The target was a fluoroacetyl-CoA-specific thioesterase-like domain-containing protein from Thalassolituus, possibly just one domain of it. Its site consisted mostly of β-strands, with a neighbouring loop and part of a helix.

Target sequence: MHIGQSYVFNYRVTESDTCALTATDQVKVLSTPQIVALMEHSARELLQPALVDGEALIVQTSILSVISPVSLGAELIIEASFQGVLHGLYETDISISDLAGVVARAQLVLSPGNTKDYYQAALKRQRGISAV

The starting design, an 85-residue minibinder: SGLRYEVRIRRRDELIRFSLEADPDLDPPTARVVSVTDANTGEPIEATVIAEVEKLEPNGDADFVLWVTWPDGTTVKVHDHAEPQ

Folding the sequences together gives this model.
Amino acid sequence: MHIGQSYVFNYRVTESDTCALTATDQVKVLSTPQIVALMEHSARELLQPALVDGEALIVQTSILSVISPVSLGAELIIEASFQGVLHGLYETDISISDLAGVVARAQLVLSPGNTKDYYQAALKRQRGISAV
Amino acid sequence: SGLRYEVRIRRRDELIRFSLEADPDLDPPTARVVSVTDANTGEPIEATVIAEVEKLEPNGDADFVLWVTWPDGTTVKVHDHAEPQ
């Protein structure tokens, strides 16, 4: 992969992507968890060609800035840009924008790994806790 | 004959419009790039674009994949679900 190579997709905000700001508030805005999900999707699509069979990407670091609230029905442009590899980790810059400008951005650092090994590491940790 | 579609992306400070045509009567369906313009000014933008139809639905909605190469040699892959104009 070359530094500056990118992946872009467009996304329309649906009701399931939104949250109420309070228990009584009927105003629906794009939730921060869904912003992160869209960004991780873009990074995985960008980096998919660099993976071998059985590999997946695990996000190790996420530095997120939410710049503007986004309403239900908004048309978004999500772009992930490859920034290089450092210590075996994939570095990406990601932006979400609408026609007026950037509404969120992040830096994601992703580790390639086998999903079965990752799950076994979690089980090993849990077995260690249960033995205490 | 063919249906018309618009795909938009942001690159730096520019909003870029790809005008596409896809013919639902072809098997497999094909995509053609009609124009690449600045969405705000309407002026042409220099880019090499290869467009494919990934899926064409009976209602005319289409999933496009675009491979775009800019004059500086950088590339972007674009996925978009577009409704016909």
């Amino acid at each position: 992969m070359h530094i500056g190579q990118s992946y872009v997709f467009n996304y329309r905000v649906t009701e399931s992507d939104t949250c109420a700001l309070t228990a009584t508030d009927q105003v629906k805005v794009l939730s921060t968890p869904q912003i992160v999900a869209l960004m991780e999707h873009s990074a995985r699509e960008l980096l998919q060609p660099a993976l071998v069979d059985g590999e997946a990407l695990i996000v190790q670091t996420s530095i997120l800035s939410v710049i503007s609230p986004v309403s239900l029905g908004a048309e978004l442009i999500i772009e992930a840009s490859f920034q290089g590899v450092l210590h075996g980790l994939y570095e990406t810059d990601i932006s979400i924008s609408d026609l007026a400008g950037v509404v969120a951005r992040a830096q994601l650092v992703l580790s390639p790994g086998n999903t079965k090994d990752y799950y076994q590491a979690a089980l090993k940790r849990q077995r260690g806790i249960s033995a205490v | 004959s063919g249906l018309r579609y618009e795909v938009r992306i942001r690159r730096r400070d520019e909003l870029i419009r790809f005008s596409l045509e896809a013919d639902p009567d072809l098997d497999p369906p094909t995509a053609r790039v009609v124009s690449v313009t600045d969405a705000n000014t309407g002026e042409p933008i220099e880019a090499t674009v290869i467009a494919e139809v990934e899926k064409l639905e009976p209602n005319g909605d289409a999933d496009f994949v675009l491979w775009v190469t800019w004059p500086d040699g950088t590339t972007v892959k674009v996925h978009d679900h577009a409704e016909p104009q």

All structures and outcomes here were computed, so each verdict reflects a prediction and not a laboratory measurement.

At the start, the binder's sixth strand lay along target S6 to N10, pairing backbone to backbone with S6 and V8. Its first strand touched target V8 and N10 and reached across to S97, D98 and L99.

The R10E mutant came out far behind the starting design in the prediction. On the binder's first strand, R10 had hydrogen-bonded to target S97 and the backbone of D98 and L99. Glutamate is shorter and cannot donate to backbone carbonyls, which may be why no reliable complex emerged.

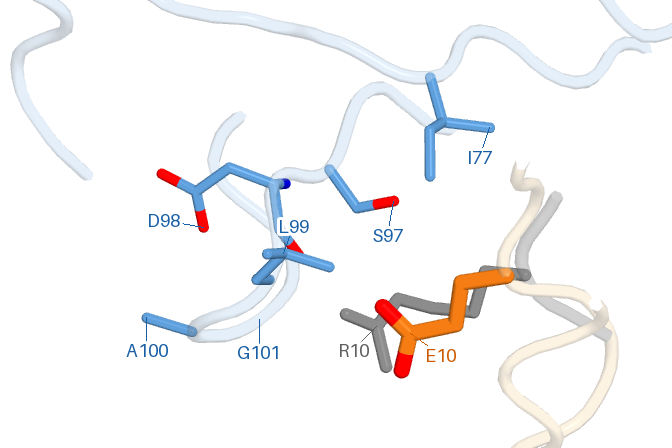
Binder R10E near target S97, D98 and L99, with the old side chain in gray, the new one in orange and target residues in blue. Each close-up shows one of several predicted models, with close polar atoms joined by dashes; the discussion ignores those that don't recur across predictions.

I9V was predicted to bind more weakly. Binder I9, also on the first strand, had rested against target V8, and with valine the binder's placement became uncertain. Losing a methyl group probably left that hydrophobic contact underfilled.

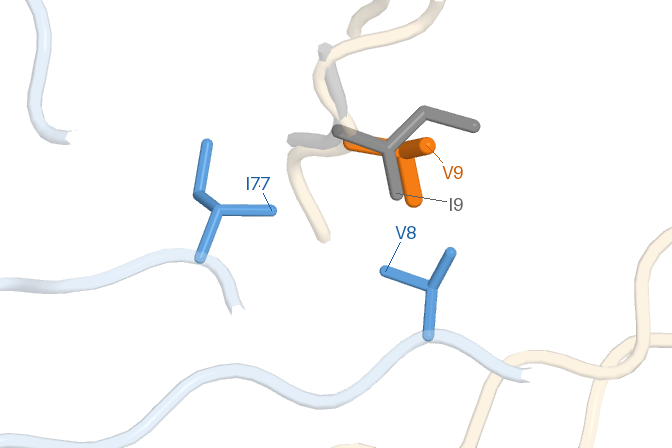
Binder I9V with target V8 and I77.

D80E was predicted to destabilize the complex severely. Binder D80, on the sixth strand, had both hydrogen-bonded to and packed against target N10. Glutamate gave no dependable pose despite its identical charge, perhaps because the extra methylene misplaced the carboxylate.

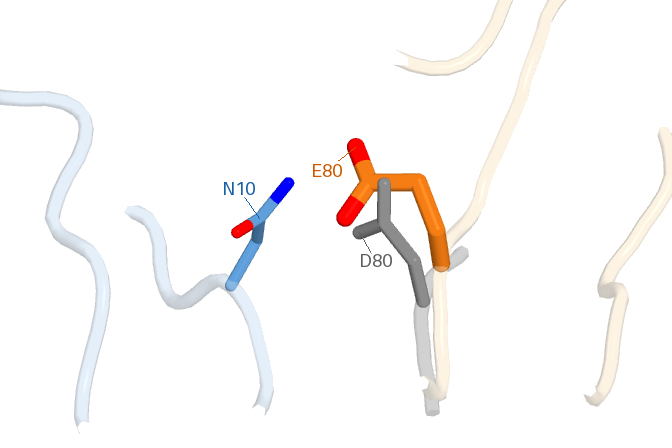
Binder D80E beside target N10.

With I9P, predicted binding was much weaker, and the model could not settle on a docking arrangement. Proline removed the isoleucine that had met target V8 and, lacking a backbone NH, probably disturbed the binder's own strand too.

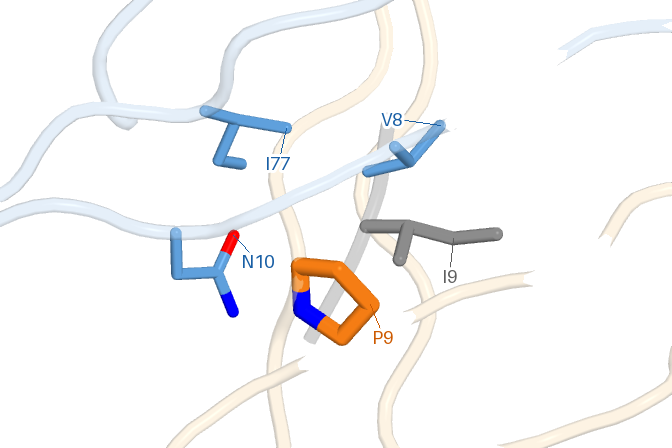
Binder I9P laid onto the earlier design's pose, with target V8, N10 and I77.

R10Y fell behind in the prediction, with no trustworthy pose. Tyrosine can donate a hydrogen bond, but its rigid ring seemed a poor substitute for the flexible arginine that had reached target S97, D98 and L99.

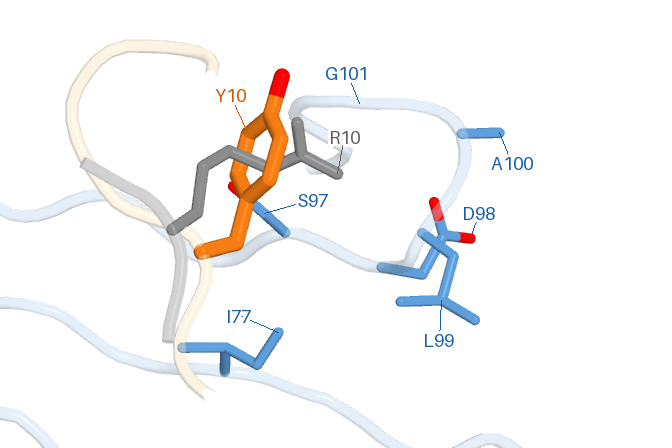
Binder R10Y near target I77 and S97 to G101.

R8A was predicted to destabilize the complex and left the pose uncertain. Binder R8, on the first strand, had made a hydrogen bond with target N10 involving backbone. Alanine retains its backbone groups, so that contact did not readily explain the loss.

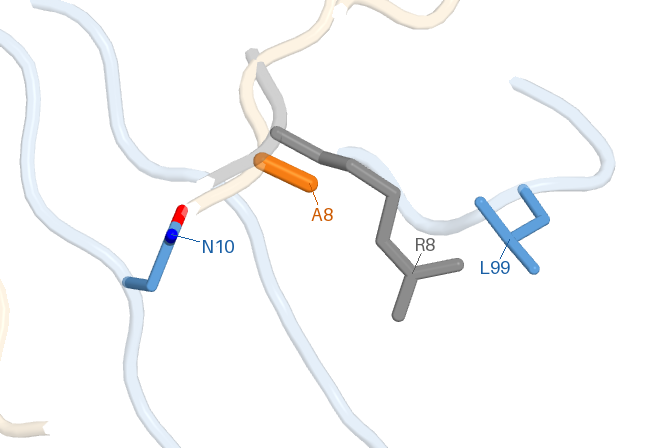
Binder R8A with target N10 and L99.

V78W came out far behind in the prediction. Binder V78 sat within the pairing sixth strand and only grazed target V8. No convincing complex formed with tryptophan, whose bulk may have crowded the strands where they met.

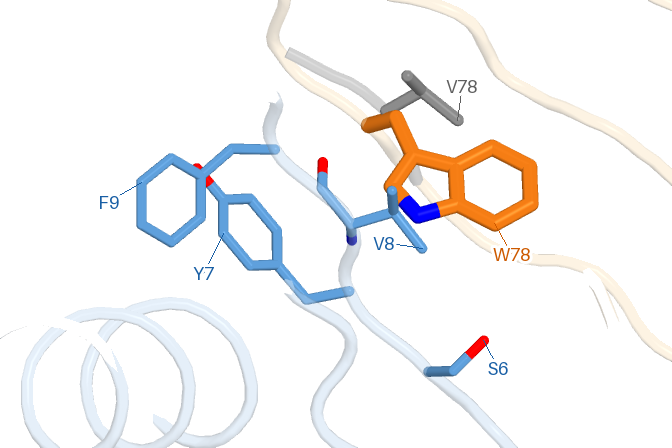
Binder V78W laid onto the earlier design's pose, with target S6 to F9.

H79D was predicted to bind more tightly and became the best design so far. Like the histidine, binder D79 hydrogen-bonded to and packed against target Y7 while pairing with the backbone of V8. Binder V76 also gained contact with target Y7. A carboxylate may be the better partner for the tyrosine hydroxyl, enough to offset its new proximity to the like-charged target E45. D79 was carried forward.

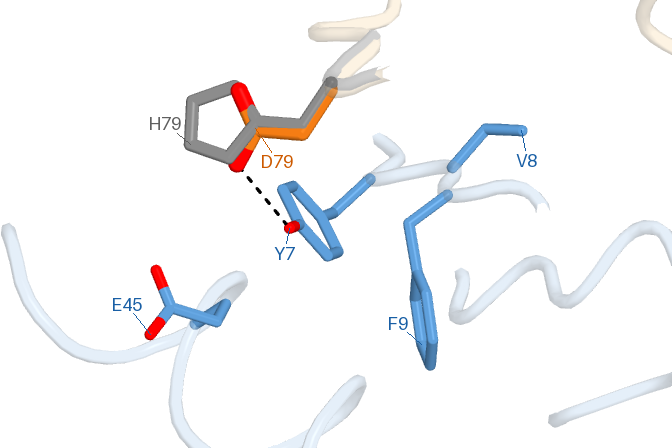
Binder H79D with target Y7, V8, F9 and E45.

On that background, R10F was predicted to bind more weakly. The phenylalanine lay against target I77, S97 and D98, but arginine's hydrogen bonds were gone. Nonpolar contact apparently could not make up for them.

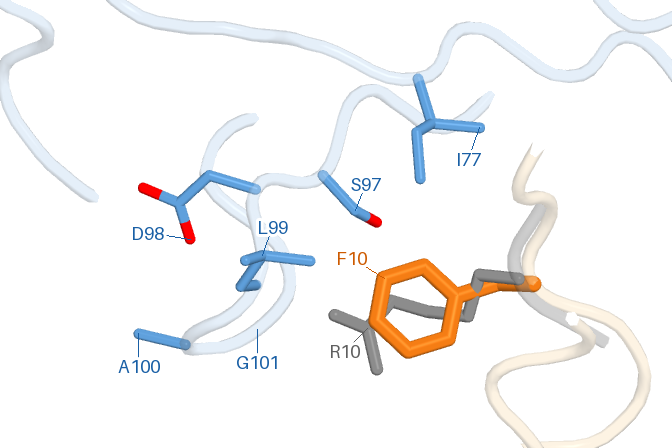
Binder R10F near target I77 and S97 to G101.

R10S also trailed the best design so far in the prediction. Serine only brushed target I77, E79 and S97, and was presumably too short to bond with the backbone of D98 and L99. Taken together, the substitutions at binder position 10 suggested a need for both reach and hydrogen-bond donors.

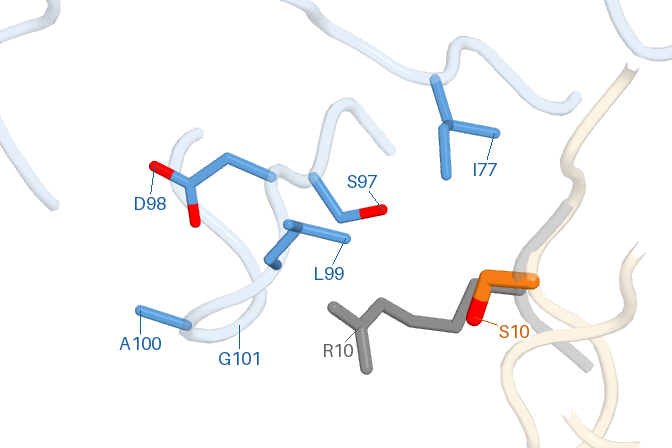
Binder R10S near target I77 and S97 to G101.

D80L was predicted to stabilize the complex and was kept alongside D79. Leucine gave up the hydrogen bond to target N10 but still packed against it, while binder H81 gained a backbone hydrogen bond to that residue. The first strand adjusted too: binder I9 moved from target V8 to I77, binder R10 lost its bond to target S97 and touched G101, and binder R8 lost its bond to target N10. Aspartate's polar contact was evidently dispensable, and leucine's greater preference for strands may have helped.

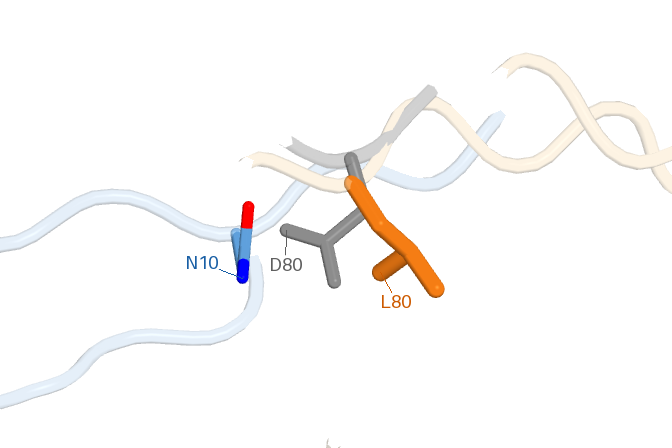
Binder D80L beside target N10.

H81F left predicted binding essentially unchanged and was not kept. This sixth-strand position held its backbone hydrogen bond to target N10 with either ring, suggesting that the side chain mattered little. Binder R10 and R12 picked up bonds to the backbone of target D98 and G4, respectively, with no net benefit.

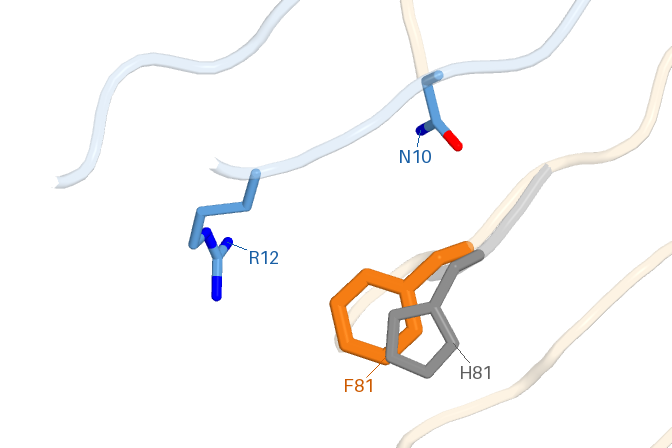
Binder H81F with target N10 and R12.

L80Q was predicted to bind far more weakly than the best design so far. Leucine's packing against target N10 gave way to an unresolved pose. Like glutamate earlier, glutamine carries a polar tip on a longer, flexible chain, which seemed ill suited to this spot.

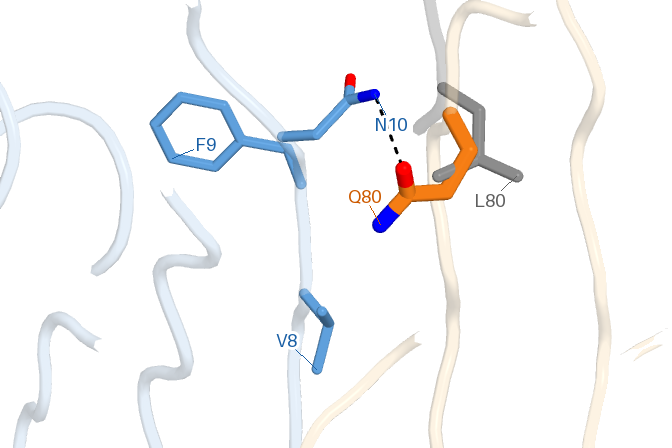
Binder L80Q with target V8, F9 and N10.

The prediction put K77S far behind. Binder K77, on the sixth strand, had lain against target Y7 and paired with the backbone of V8, whereas serine made only glancing contact with target S6 and the binder shifted. Binder R8 left target L99 for N10, I77 and a salt bridge with E75, while binder I9 and V76 lost their packing on target I77 and V8. Lysine's long aliphatic stem had probably helped hold the strands in register.

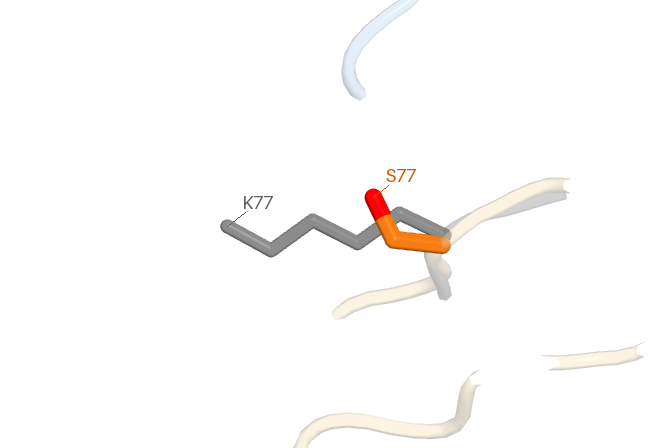
Binder K77S, with the old binder laid onto the new pose and no target residue close enough to be drawn.

L80F was predicted to destabilize the complex strongly. Phenylalanine scarcely reached target N10, where leucine had packed. Binder V76 gained contact with target S6 and binder D79 moved away from target E45, but neither compensated. Hydrophobicity alone was apparently not enough at position 80.

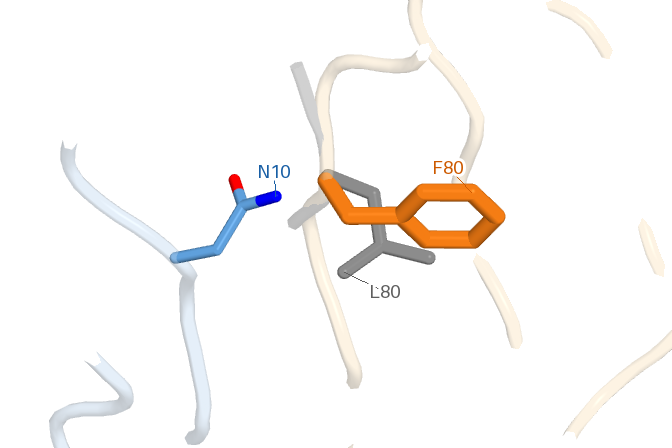
Binder L80F beside target N10.

L80W came out far ahead in the prediction and was kept. Tryptophan maintained the packing against target N10 and extended it to target I77. Binder I9 returned from target I77 to V8, binder R10 traded contact with target G101 for a bond to the backbone of D98, and binder T75 paired with the backbone of target S6. The indole probably bridged N10 and I77 in a way that neither leucine nor phenylalanine could.

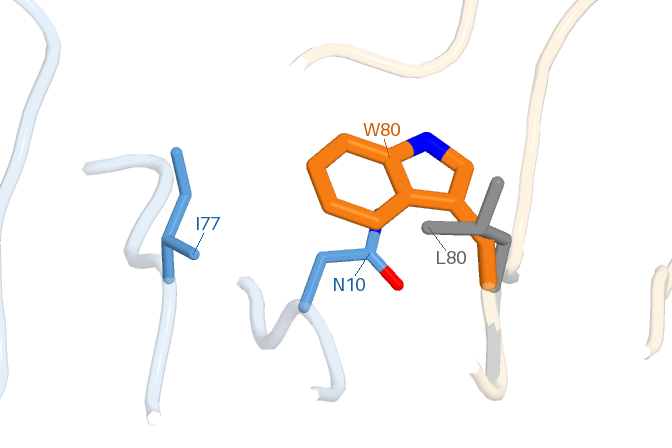
Binder L80W with target N10 and I77.

The best design overall carried H79D+D80W relative to the start, having reached tryptophan by way of leucine. It had a confidently modelled interface and was predicted to bind much more tightly than the starting design.

Final sequence: SGLRYEVRIRRRDELIRFSLEADPDLDPPTARVVSVTDANTGEPIEATVIAEVEKLEPNGDADFVLWVTWPDGTTVKVDWHAEPQ

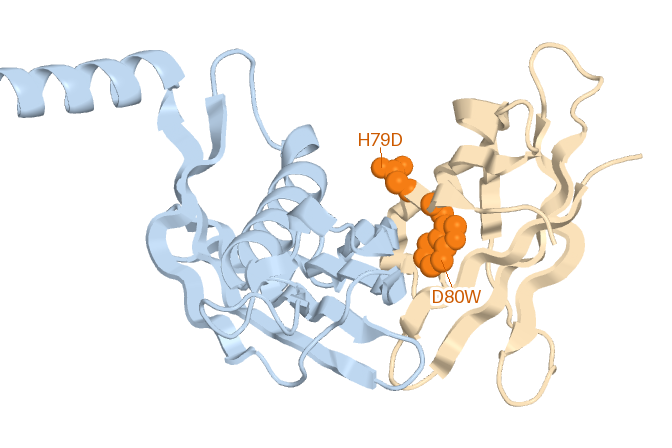
The whole final complex, with the target in pale blue, the binder in pale orange and the side chains that differ from the start as orange spheres.

For this target, the predictions favored a binder strand paired along target S6, V8 and N10, supplied here by binder positions 75 to 81. Along it, they preferred a long side chain such as lysine at 77 and a hydrogen-bonding aspartate at 79, both against target Y7, with a compact valine at 78. Position 80 did best with tryptophan spanning target N10 and I77, while 81 accepted histidine or phenylalanine. On the binder's first strand, they favored isoleucine at 9 against target V8, arginine at 10 bonding to the backbone of target D98 and L99, and arginine at 8, which ended up against L99.

The predictions argued against shortening binder residues 8, 9 or 77, placing proline at 9, or putting tryptophan at 78. They also disfavored every replacement tried for binder R10, and glutamate, glutamine or phenylalanine at 80, where fit seemed to matter more than general side-chain class.